User: How does an antibody grip a surface where acidic side chains, which are costly to pull out of water, lie among hydrophobic ones? That is the problem posed by this site on a carrier domain-containing protein.

The target sequence is: MSEFTQRELADKLRECAGESEGMDVADEAALDTPFIELGYDSLALLQVTGVIKREYGVELSDDAVVEAETPRLLLKMINTNLPDAA

The starting antibody Fv is: VH: QVQLVQSGAEVKKPGASVKVSCKASGYTFTTYDINWMRQAPGQGLEWMGWIRAYSGKTTYADKFQGRVTFTLDTSISTAYMELSRLRSDDTAVYYCARLRQLSLKLEYWGQGTLVTVSS VL: DVVMTQSPLSLPVTLGQPASISCRSSQSLAVSESLNFLHWYLQKPGQSPQLLIKLASKRASGVPDRFSGSGSGTDFTLKISRVEAEDVGVYYCMQNLRGRGTFGQGTKLEIK

The two are predicted to dock like this:
């Protein structure tokens, strides 16, 4: 089981929802910057996490996703819910 | 524990200004928005606007645009609402509440501050 | 602005009986197939409002399971399966999708 990284999140956000505002999501300062300040709203996050759920087999509910206000919180949620190897 | 503690009741004359404070504790203050609401005696809740603690960006309800100002002192985790040119119909209980930005719910509310405007 | 309309505005109920409150929005509050940005608040006499139901159907922490929320899009319902004395107060639905908040008018629940 590998860890889902900040760089991977930044790449998925860019691919699915477009470039961030103000700073790169991969920057260390972005970890605690609210998604809304990075230019991503709830719809963008639901689209990206839909892709992440499919590609990584992670169980994430839509209501849980909208509780993750920052990249750090979302990364923690994703990594906590990564499946064991089958 | 998340808490929002507001300043005490105020009595003001028409034409004056009032500044209500809302001190937050139990969370990282700069991660969330603070919304302001009011409730006139016997009336429903009325949304006044919000301030984003991270950036200081504000949005005001149209009714209050030009009379209300939201500010922050992040060093003491405190938000402020100042209402100017007070009228008797500004008599109300004023509330702050923390907004979760992505789910848009007002999860934690202050205890309310009564502002009475009378001559 | 999104107009939030509650009915009834006054709701007298006999203890132990069910209660139901309707909320309609002038615009859809759906964000996804199953996610609706509609919240219910209860203001008990002399208290600050408290979050009761989040995201149309999810009970907030500490809220008894006799409270339930349902609905989607523009039509939402709050139900209390058996009203208790502590449930008296004013119930508000609220939205702030698109950055500007509006509350319903409030429904005052009273014990007959």
């Amino acid at each position: 089981m590998s860890e889902f990284t900040q760089r991977e999140l930044a790449d998925k956000l860019r691919e699915c929802a477009g470039e961030s505002e103000g700073m790169d999501v991969a920057d260390e300062a972005a970890l605690d910057t609210p998604f809304i300040e990075l230019g991503y709203d709830s719809l963008a996050l639901l689209q990206v996490t839909g892709v992440i759920k499919r590609e990584y087999g992670v169980e994430l509910s839509d209501d849980a996703v909208v509780e993750a206000e920052t990249p750090r919180l979302l990364l923690k949620m994703i990594n906590t819910n990564l499946p064991d190897a089958a | 524990q998340v808490q929002l503690v507001q300043s005490g009741a105020e009595v003001k004359k028409p034409g004056a200004s009032v500044k209500v404070s809302c001190k937050a504790s139990g969370y990282t203050f700069t991660t969330y928005d603070i919304n302001w609401m009011r409730q006139a005696p016997g009336q429903g809740l009325e949304w006044m606007g919000w301030i984003r603690a991270y950036s200081g960006k504000t949005t005001y309800a149209d009714k209050f645009q030009g009379r209300v100002t939201f500010t922050l002192d992040t060093s003491i985790s405190t938000a402020y609402m100042e209402l100017s040119r007070l009228r008797s119909d500004d008599t109300a209980v004023y509330y702050c509440a923390r907004l979760r930005q992505l789910s848009l719910k007002l999860e934690y509310w202050g205890q309310g501050t009564l502002v009475t405007v009378s001559s | 602005d999104v107009v939030m309309t509650q009915s009834p505005l006054s709701l007298p109920v006999t203890l132990g009986q069910p209660a139901s409150i309707s909320c309609r929005s002038s615009q859809s509050l759906a964000v996804s197939e199953s996610l609706n940005f509609l919240h219910w608040y209860l203001q008990k006499p002399g208290q600050s409002p408290q979050l009761l139901i989040k995201l149309a159907s999810k009970r907030a922490s500490g809220v008894p399971d006799r409270f339930s929320g349902s609905g989607s899009g523009t039509d939402f319902t709050l139900k209390i399966s058996r009203v208790e004395a502590e449930d008296v107060g004013v119930y508000y639905c609220m939205q702030n999708l698109r950055g500007r908040g509006t509350f319903g008018q409030g429904t005052k629940l009273e014990i007959k």

Model: It has to cover the hydrophobic groups while leaving the carboxylates water or polar partners. All structures and outcomes here come from computation, not from measurement. HC and LC mark the binder's heavy and light chains, each numbered sequentially rather than by an antibody scheme.

At the start, HC Leu102 in CDR-H3 lies against target Phe35, Asp41, Leu45, Val66 and Glu69. CDR-H2 covers target Thr33, Pro34, Ile36 and Glu37, while the light chain meets target Asp63 and Val66.

User: What does HC R100Y do together with LC L97I?

Model: The design ranks better than the start and becomes the current lead. In CDR-H3, HC Arg100 forms a salt bridge with target Glu67 and a hydrogen bond to its backbone. Tyrosine gives up both but rests against target Glu67 and Glu69. HC Thr31 also gains contact with target Glu69, and HC Lys105 settles against target Glu67. LC position 97, in CDR-L3, has no steady contact either way, though the two edits' contributions cannot be separated.

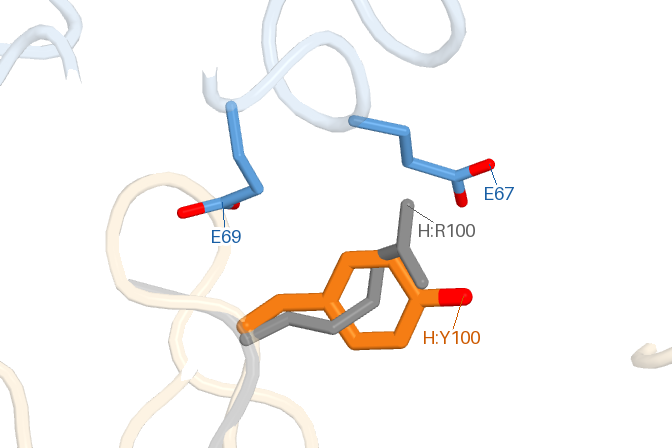
HC R100Y is shown with the old side chain in gray, the new one in orange, and target Glu67 and Glu69 in blue. Each close-up shows one of several predicted models, with close polar atoms joined by dashes; the text counts only contacts that most of the models share.

User: What about adding HC E107D?

Model: It ranks better and is carried forward. This CDR-H3 edit shortens the side chain by one methylene and keeps the charge. Neither residue touches the target consistently, but HC Leu102 now reaches target Ile36, and LC Lys54 lies against target Glu67. A shift in how the loop sits may be responsible.

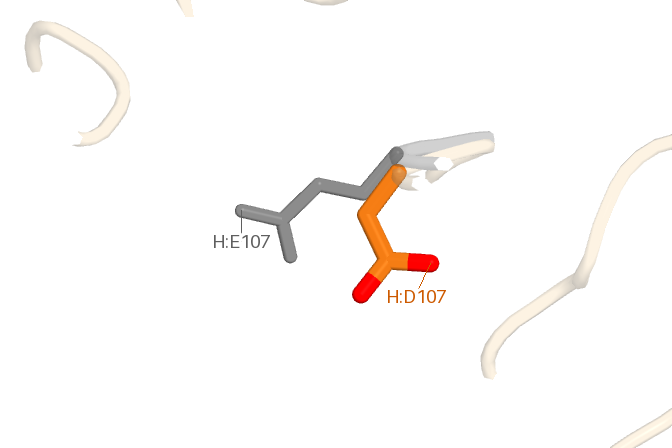
HC E107D is shown with no target residue close enough to draw.

User: How does HC D33A fare?

Model: This design ranks far better and takes over as the current lead. Neither residue at this CDR-H1 position makes a lasting contact, and HC Leu102 merely trades target Ile36 for Phe35, so the contacts do not explain so large a gain. Removing a negative charge from a binder facing an acidic surface plausibly helps.

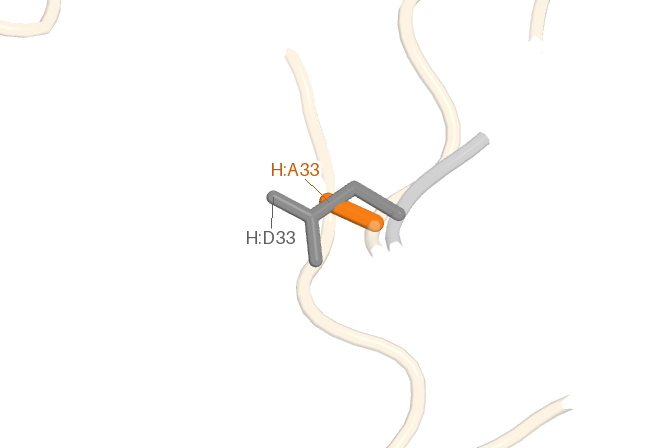
HC D33A appears without any target residue in drawing range.

User: And LC F37Y?

Model: The ranking is about the same, so phenylalanine stays. LC Phe37 in CDR-L1 leans on target Ser42, and tyrosine makes a hydrogen bond to it instead. The bond may only repay the cost of taking the hydroxyl groups out of water.

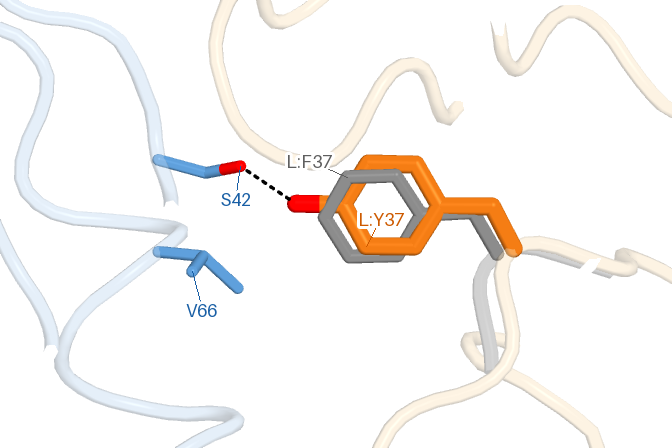
LC F37Y is shown beside target Ser42 and Val66.

User: What happens with HC S103H?

Model: It ranks far worse than the current lead. HC Ser103 in CDR-H3 sits against target Val66, and their backbones share a hydrogen bond. Histidine still bonds to that target backbone and also touches target Glu67, but the backbone-to-backbone pairing is gone. Packing of HC Thr31 on target Glu69 and HC Lys105 on target Glu67 goes too, suggesting that the ring unsettles a close fit.

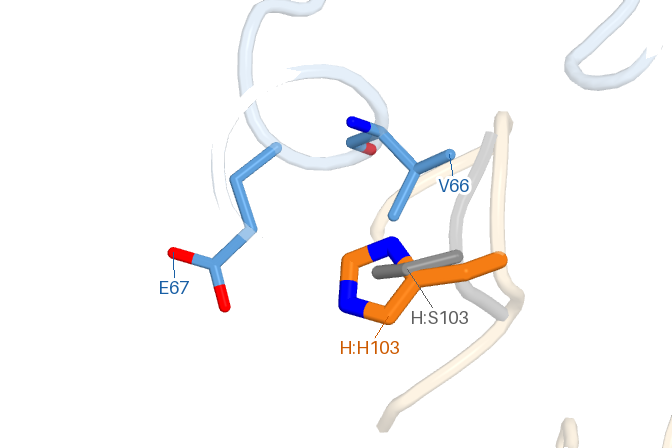
HC S103H is shown with target Val66 and Glu67.

User: Where does LC S34K land?

Model: About level with the current lead, and it is not kept. LC Ser34 in CDR-L1 only grazes target Asp62, and lysine finds no steady partner. A positive charge near a carboxylate does not guarantee a salt bridge.

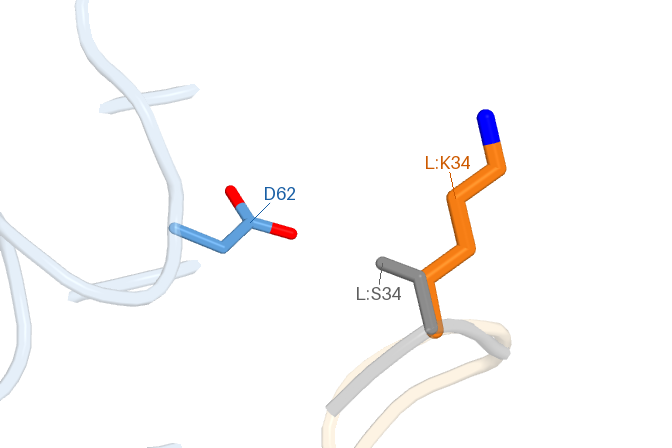
LC S34K appears near target Asp62.

User: What comes of HC Q101K?

Model: The design ranks far worse. HC Gln101 in CDR-H3 rests on target Ile36 while its backbone hydrogen-bonds to target Glu69. With lysine, the complex has no reliably predicted arrangement, so there are no new contacts to explain the drop.

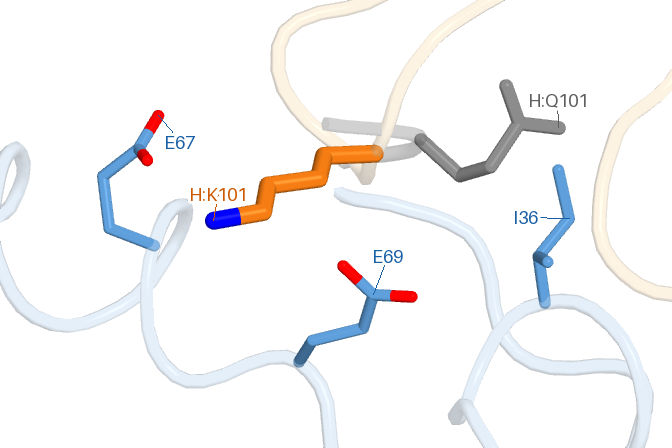
HC Q101K is drawn with target Ile36, Glu67 and Glu69.

User: How about HC Y54R with LC K58R?

Model: Together they rank worse. HC Tyr54 in CDR-H2 hydrogen-bonds to target Thr33 and covers Thr33, Pro34 and Glu37; arginine retains all but the proline contact. In CDR-L2, LC Arg58 makes a salt bridge with target Asp63, which lysine simply lies against. LC Leu35 also loses target Leu46. Aromatic rings suit proline surfaces, so lost packing may outweigh the new charge pair, but neither edit is tested alone.

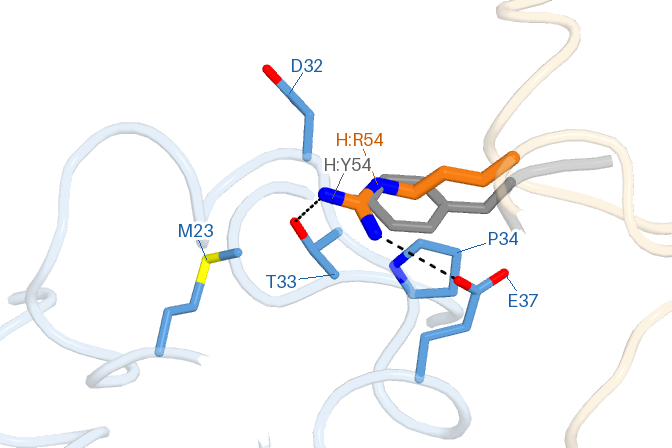
HC Y54R is shown among target Met23, Asp32, Thr33, Pro34 and Glu37.

User: What does HC T31E do?

Model: It ranks worse. HC Thr31 in CDR-H1 touches target Glu69, whereas glutamate moves onto target Thr70 and brings its carboxylate close to target Asp32. Repulsion between like charges is the likely cost.

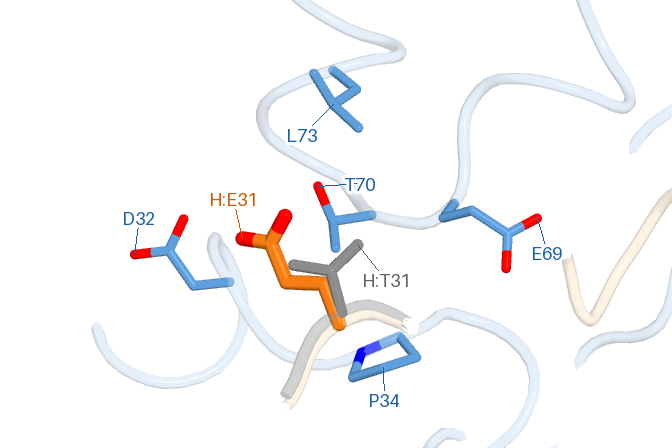
HC T31E is shown with target Asp32, Pro34, Glu69, Thr70 and Leu73.

User: And HC Q101H combined with LC F37L?

Model: The ranking hardly moves, and the current lead stands. Histidine keeps glutamine's contacts, adds packing against target Pro34 and Glu69, and makes another hydrogen bond to the latter. LC Leu37 only brushes target Ser42, where phenylalanine rests against it. Elsewhere, LC Val31 gains target Leu43 and LC Leu55 gains target Val66, but HC Leu102 loses target Phe35 and Leu45. The gains and losses may cancel.

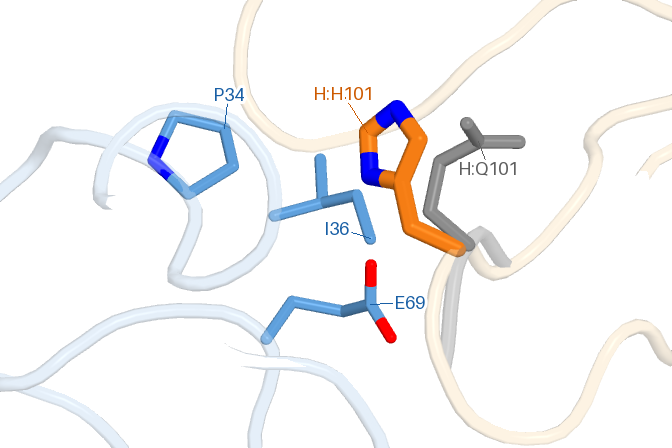
HC Q101H appears beside target Pro34, Ile36 and Glu69.

User: How does HC Q101R compare?

Model: Worse than the current lead. Arginine preserves glutamine's contacts with target Ile36 and Glu69 and adds a salt bridge to target Glu37, while the HC Leu102 backbone gains a bond to target Ser42. However, HC Arg52 leaves target Ile36, and HC Tyr54 and HC Ser55 lose their hydrogen bonds to target Thr33 and Glu37. The new arginine appears to compete for a patch that CDR-H2 already occupies.

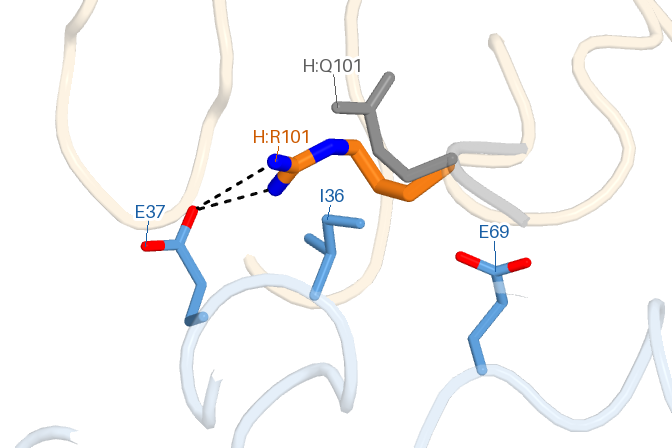
HC Q101R is shown with target Ile36, Glu37 and Glu69.

User: What is the result of HC Y32K?

Model: A far worse ranking. HC Tyr32 in CDR-H1 lies against target Glu69. Lysine keeps that contact and adds a salt bridge, yet neighbouring HC Thr31 loses its contact with the same glutamate. The ring may support the loop's shape in a way that a flexible chain cannot.

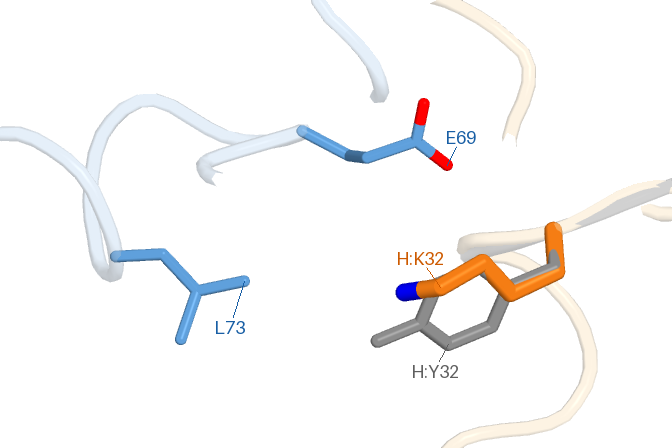
HC Y32K is drawn beside target Glu69 and Leu73.

User: What about HC Y100K?

Model: This one ranks worse. Lysine still touches target Glu69 and replaces tyrosine's packing on target Glu67 with a salt bridge. Meanwhile, LC Lys54 loses its own bridge to that glutamate, HC Lys105 stops packing against it, and HC Ser103 loses its backbone bond to target Val66. Another cation seems to crowd a carboxylate that already has partners.

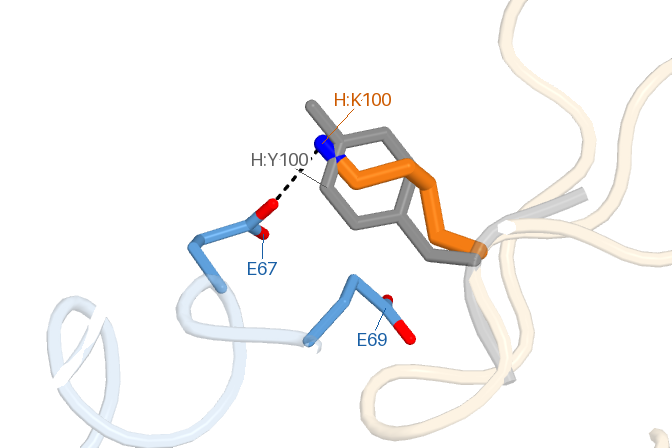
HC Y100K is shown with target Glu67 and Glu69.

User: How does HC S103W turn out?

Model: It ranks far worse. Tryptophan spreads over target Ser42, Leu45, Leu46, Val65 and Val66, and some new contacts appear nearby. But serine's backbone pairing with target Val66 disappears, HC Leu102 comes off that valine, and packing on target Asp62 and Glu67 is reduced. As with histidine, bulk here probably keeps CDR-H3 from seating closely.

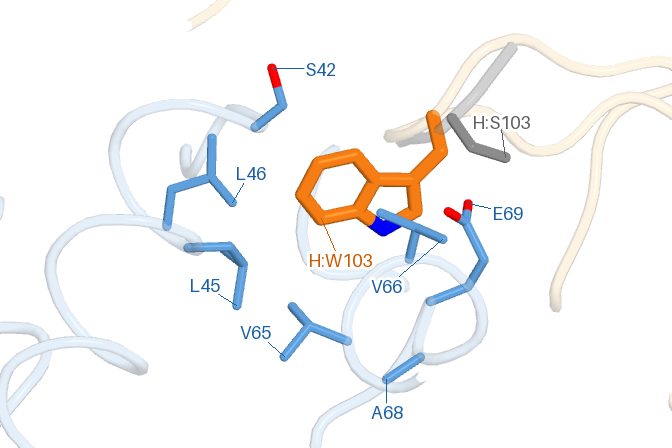
HC S103W appears among target Ser42, Leu45, Leu46, Val65, Val66, Ala68 and Glu69.

User: What if HC Y100K comes with LC V31I?

Model: The pair ranks worse than the current lead. In CDR-L1, isoleucine skims target Ser42, Leu43 and Leu46 just as valine does. HC Lys100 again bridges to target Glu67, while HC Lys105 loses its packing there and HC Ser103 its backbone bond. The extra methyl group does not rescue the lysine design.

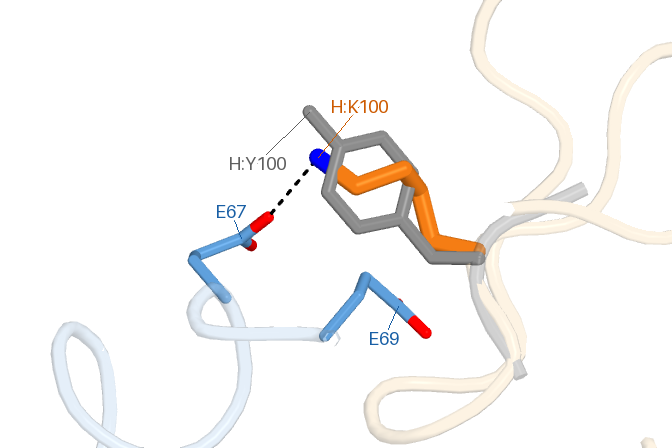
HC Y100K is drawn next to target Glu67 and Glu69.

User: And HC S55I?

Model: The design ranks worse. HC Ser55 in CDR-H2 hydrogen-bonds to target Glu37, whereas isoleucine only presses against it. Covering a carboxylate while removing its polar partner is probably unfavorable.

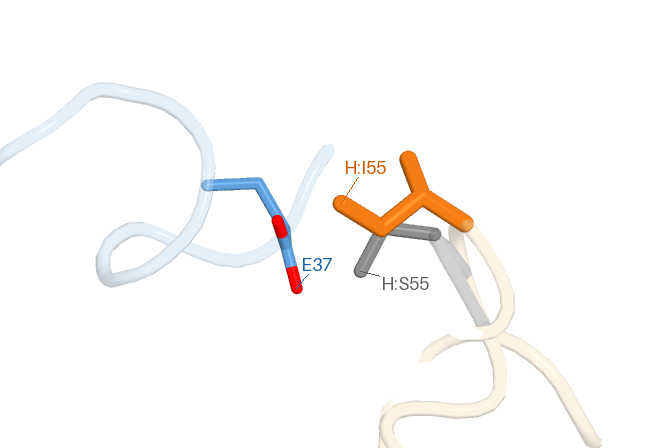
HC S55I is shown beside target Glu37.

User: Where does HC Q101W rank?

Model: Worse than the current lead. Like glutamine, tryptophan touches target Ile36 and keeps the backbone hydrogen bond to target Glu69. The much larger ring gains no new partner, and the contacts leave the drop unexplained.

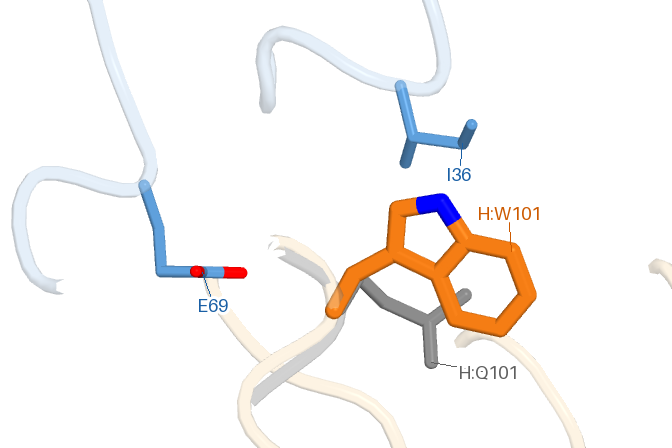
HC Q101W appears with target Ile36 and Glu69.

User: What does HC T31E/Y100N do?

Model: It ranks worse. HC Glu31 again leaves target Glu69 for Thr70 and approaches target Asp32. Asparagine replaces tyrosine's packing with hydrogen bonds to target Glu67 and Glu69. HC Leu102 loses both its backbone bond and its packing with target Glu69, and HC Ser103 loses its backbone bond to target Val66. Since HC T31E ranks worse alone, asparagine's share is uncertain.

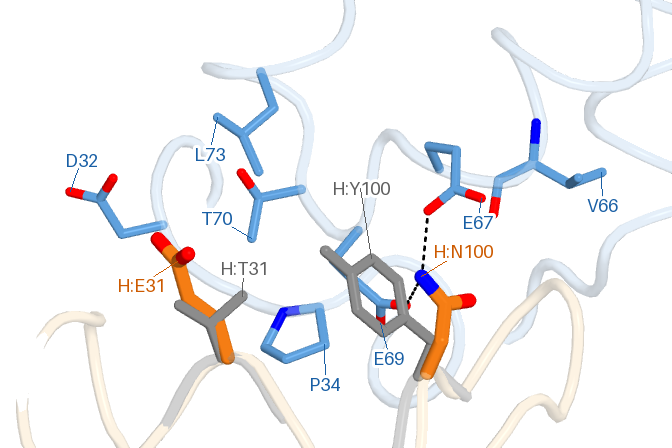
HC T31E/Y100N is shown with target residues including Asp32, Val66, Glu67, Glu69 and Thr70.

User: Which design is best overall?

Model: The one carrying HC D33A/R100Y/E107D and LC L97I. It ranks far better than the start and its interface is confidently predicted, though whether it really binds is unknown.

Its sequence is: VH: QVQLVQSGAEVKKPGASVKVSCKASGYTFTTYAINWMRQAPGQGLEWMGWIRAYSGKTTYADKFQGRVTFTLDTSISTAYMELSRLRSDDTAVYYCARLYQLSLKLDYWGQGTLVTVSS VL: DVVMTQSPLSLPVTLGQPASISCRSSQSLAVSESLNFLHWYLQKPGQSPQLLIKLASKRASGVPDRFSGSGSGTDFTLKISRVEAEDVGVYYCMQNIRGRGTFGQGTKLEIK

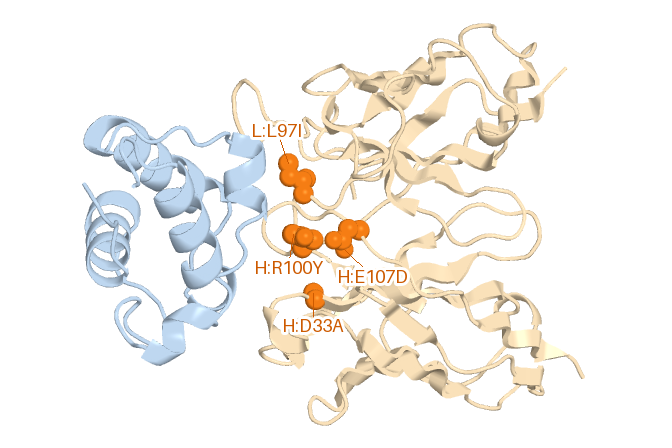
The whole final complex is shown with the target in pale blue, the binder in pale orange, and side chains that differ from the start as orange spheres.

User: What does this target want from a binder?

Model: The predictions favor a closely seated CDR-H3. Hydrophobic HC Leu102 covers target Phe35, Leu45 and Val66, small HC Ser103 pairs with the backbone of target Val66, and the backbones of HC Gln101 and Leu102 bond to target Glu69. Glutamine suits HC position 101, with histidine tolerated in one paired design.

Around that core, they favor tyrosines at HC 32 and 100 against target Glu69 and at HC 54 over target Pro34, plus a small hydrogen-bond donor at HC 55 for target Glu37. HC Lys105 and LC Lys54 supply the charge partners for target Glu67, while LC Leu35 adds hydrophobic contact with target Leu46 and Val66.

They favor avoiding acidic residues at HC 31 and 33, bulk at HC 103, and lysine, arginine or tryptophan at HC 101. Acidic as this site is, designs that gain a salt bridge at the expense of existing packing or hydrogen bonds rank worse, so the predictions favor removing unhelpful negative charge while preserving the close fit.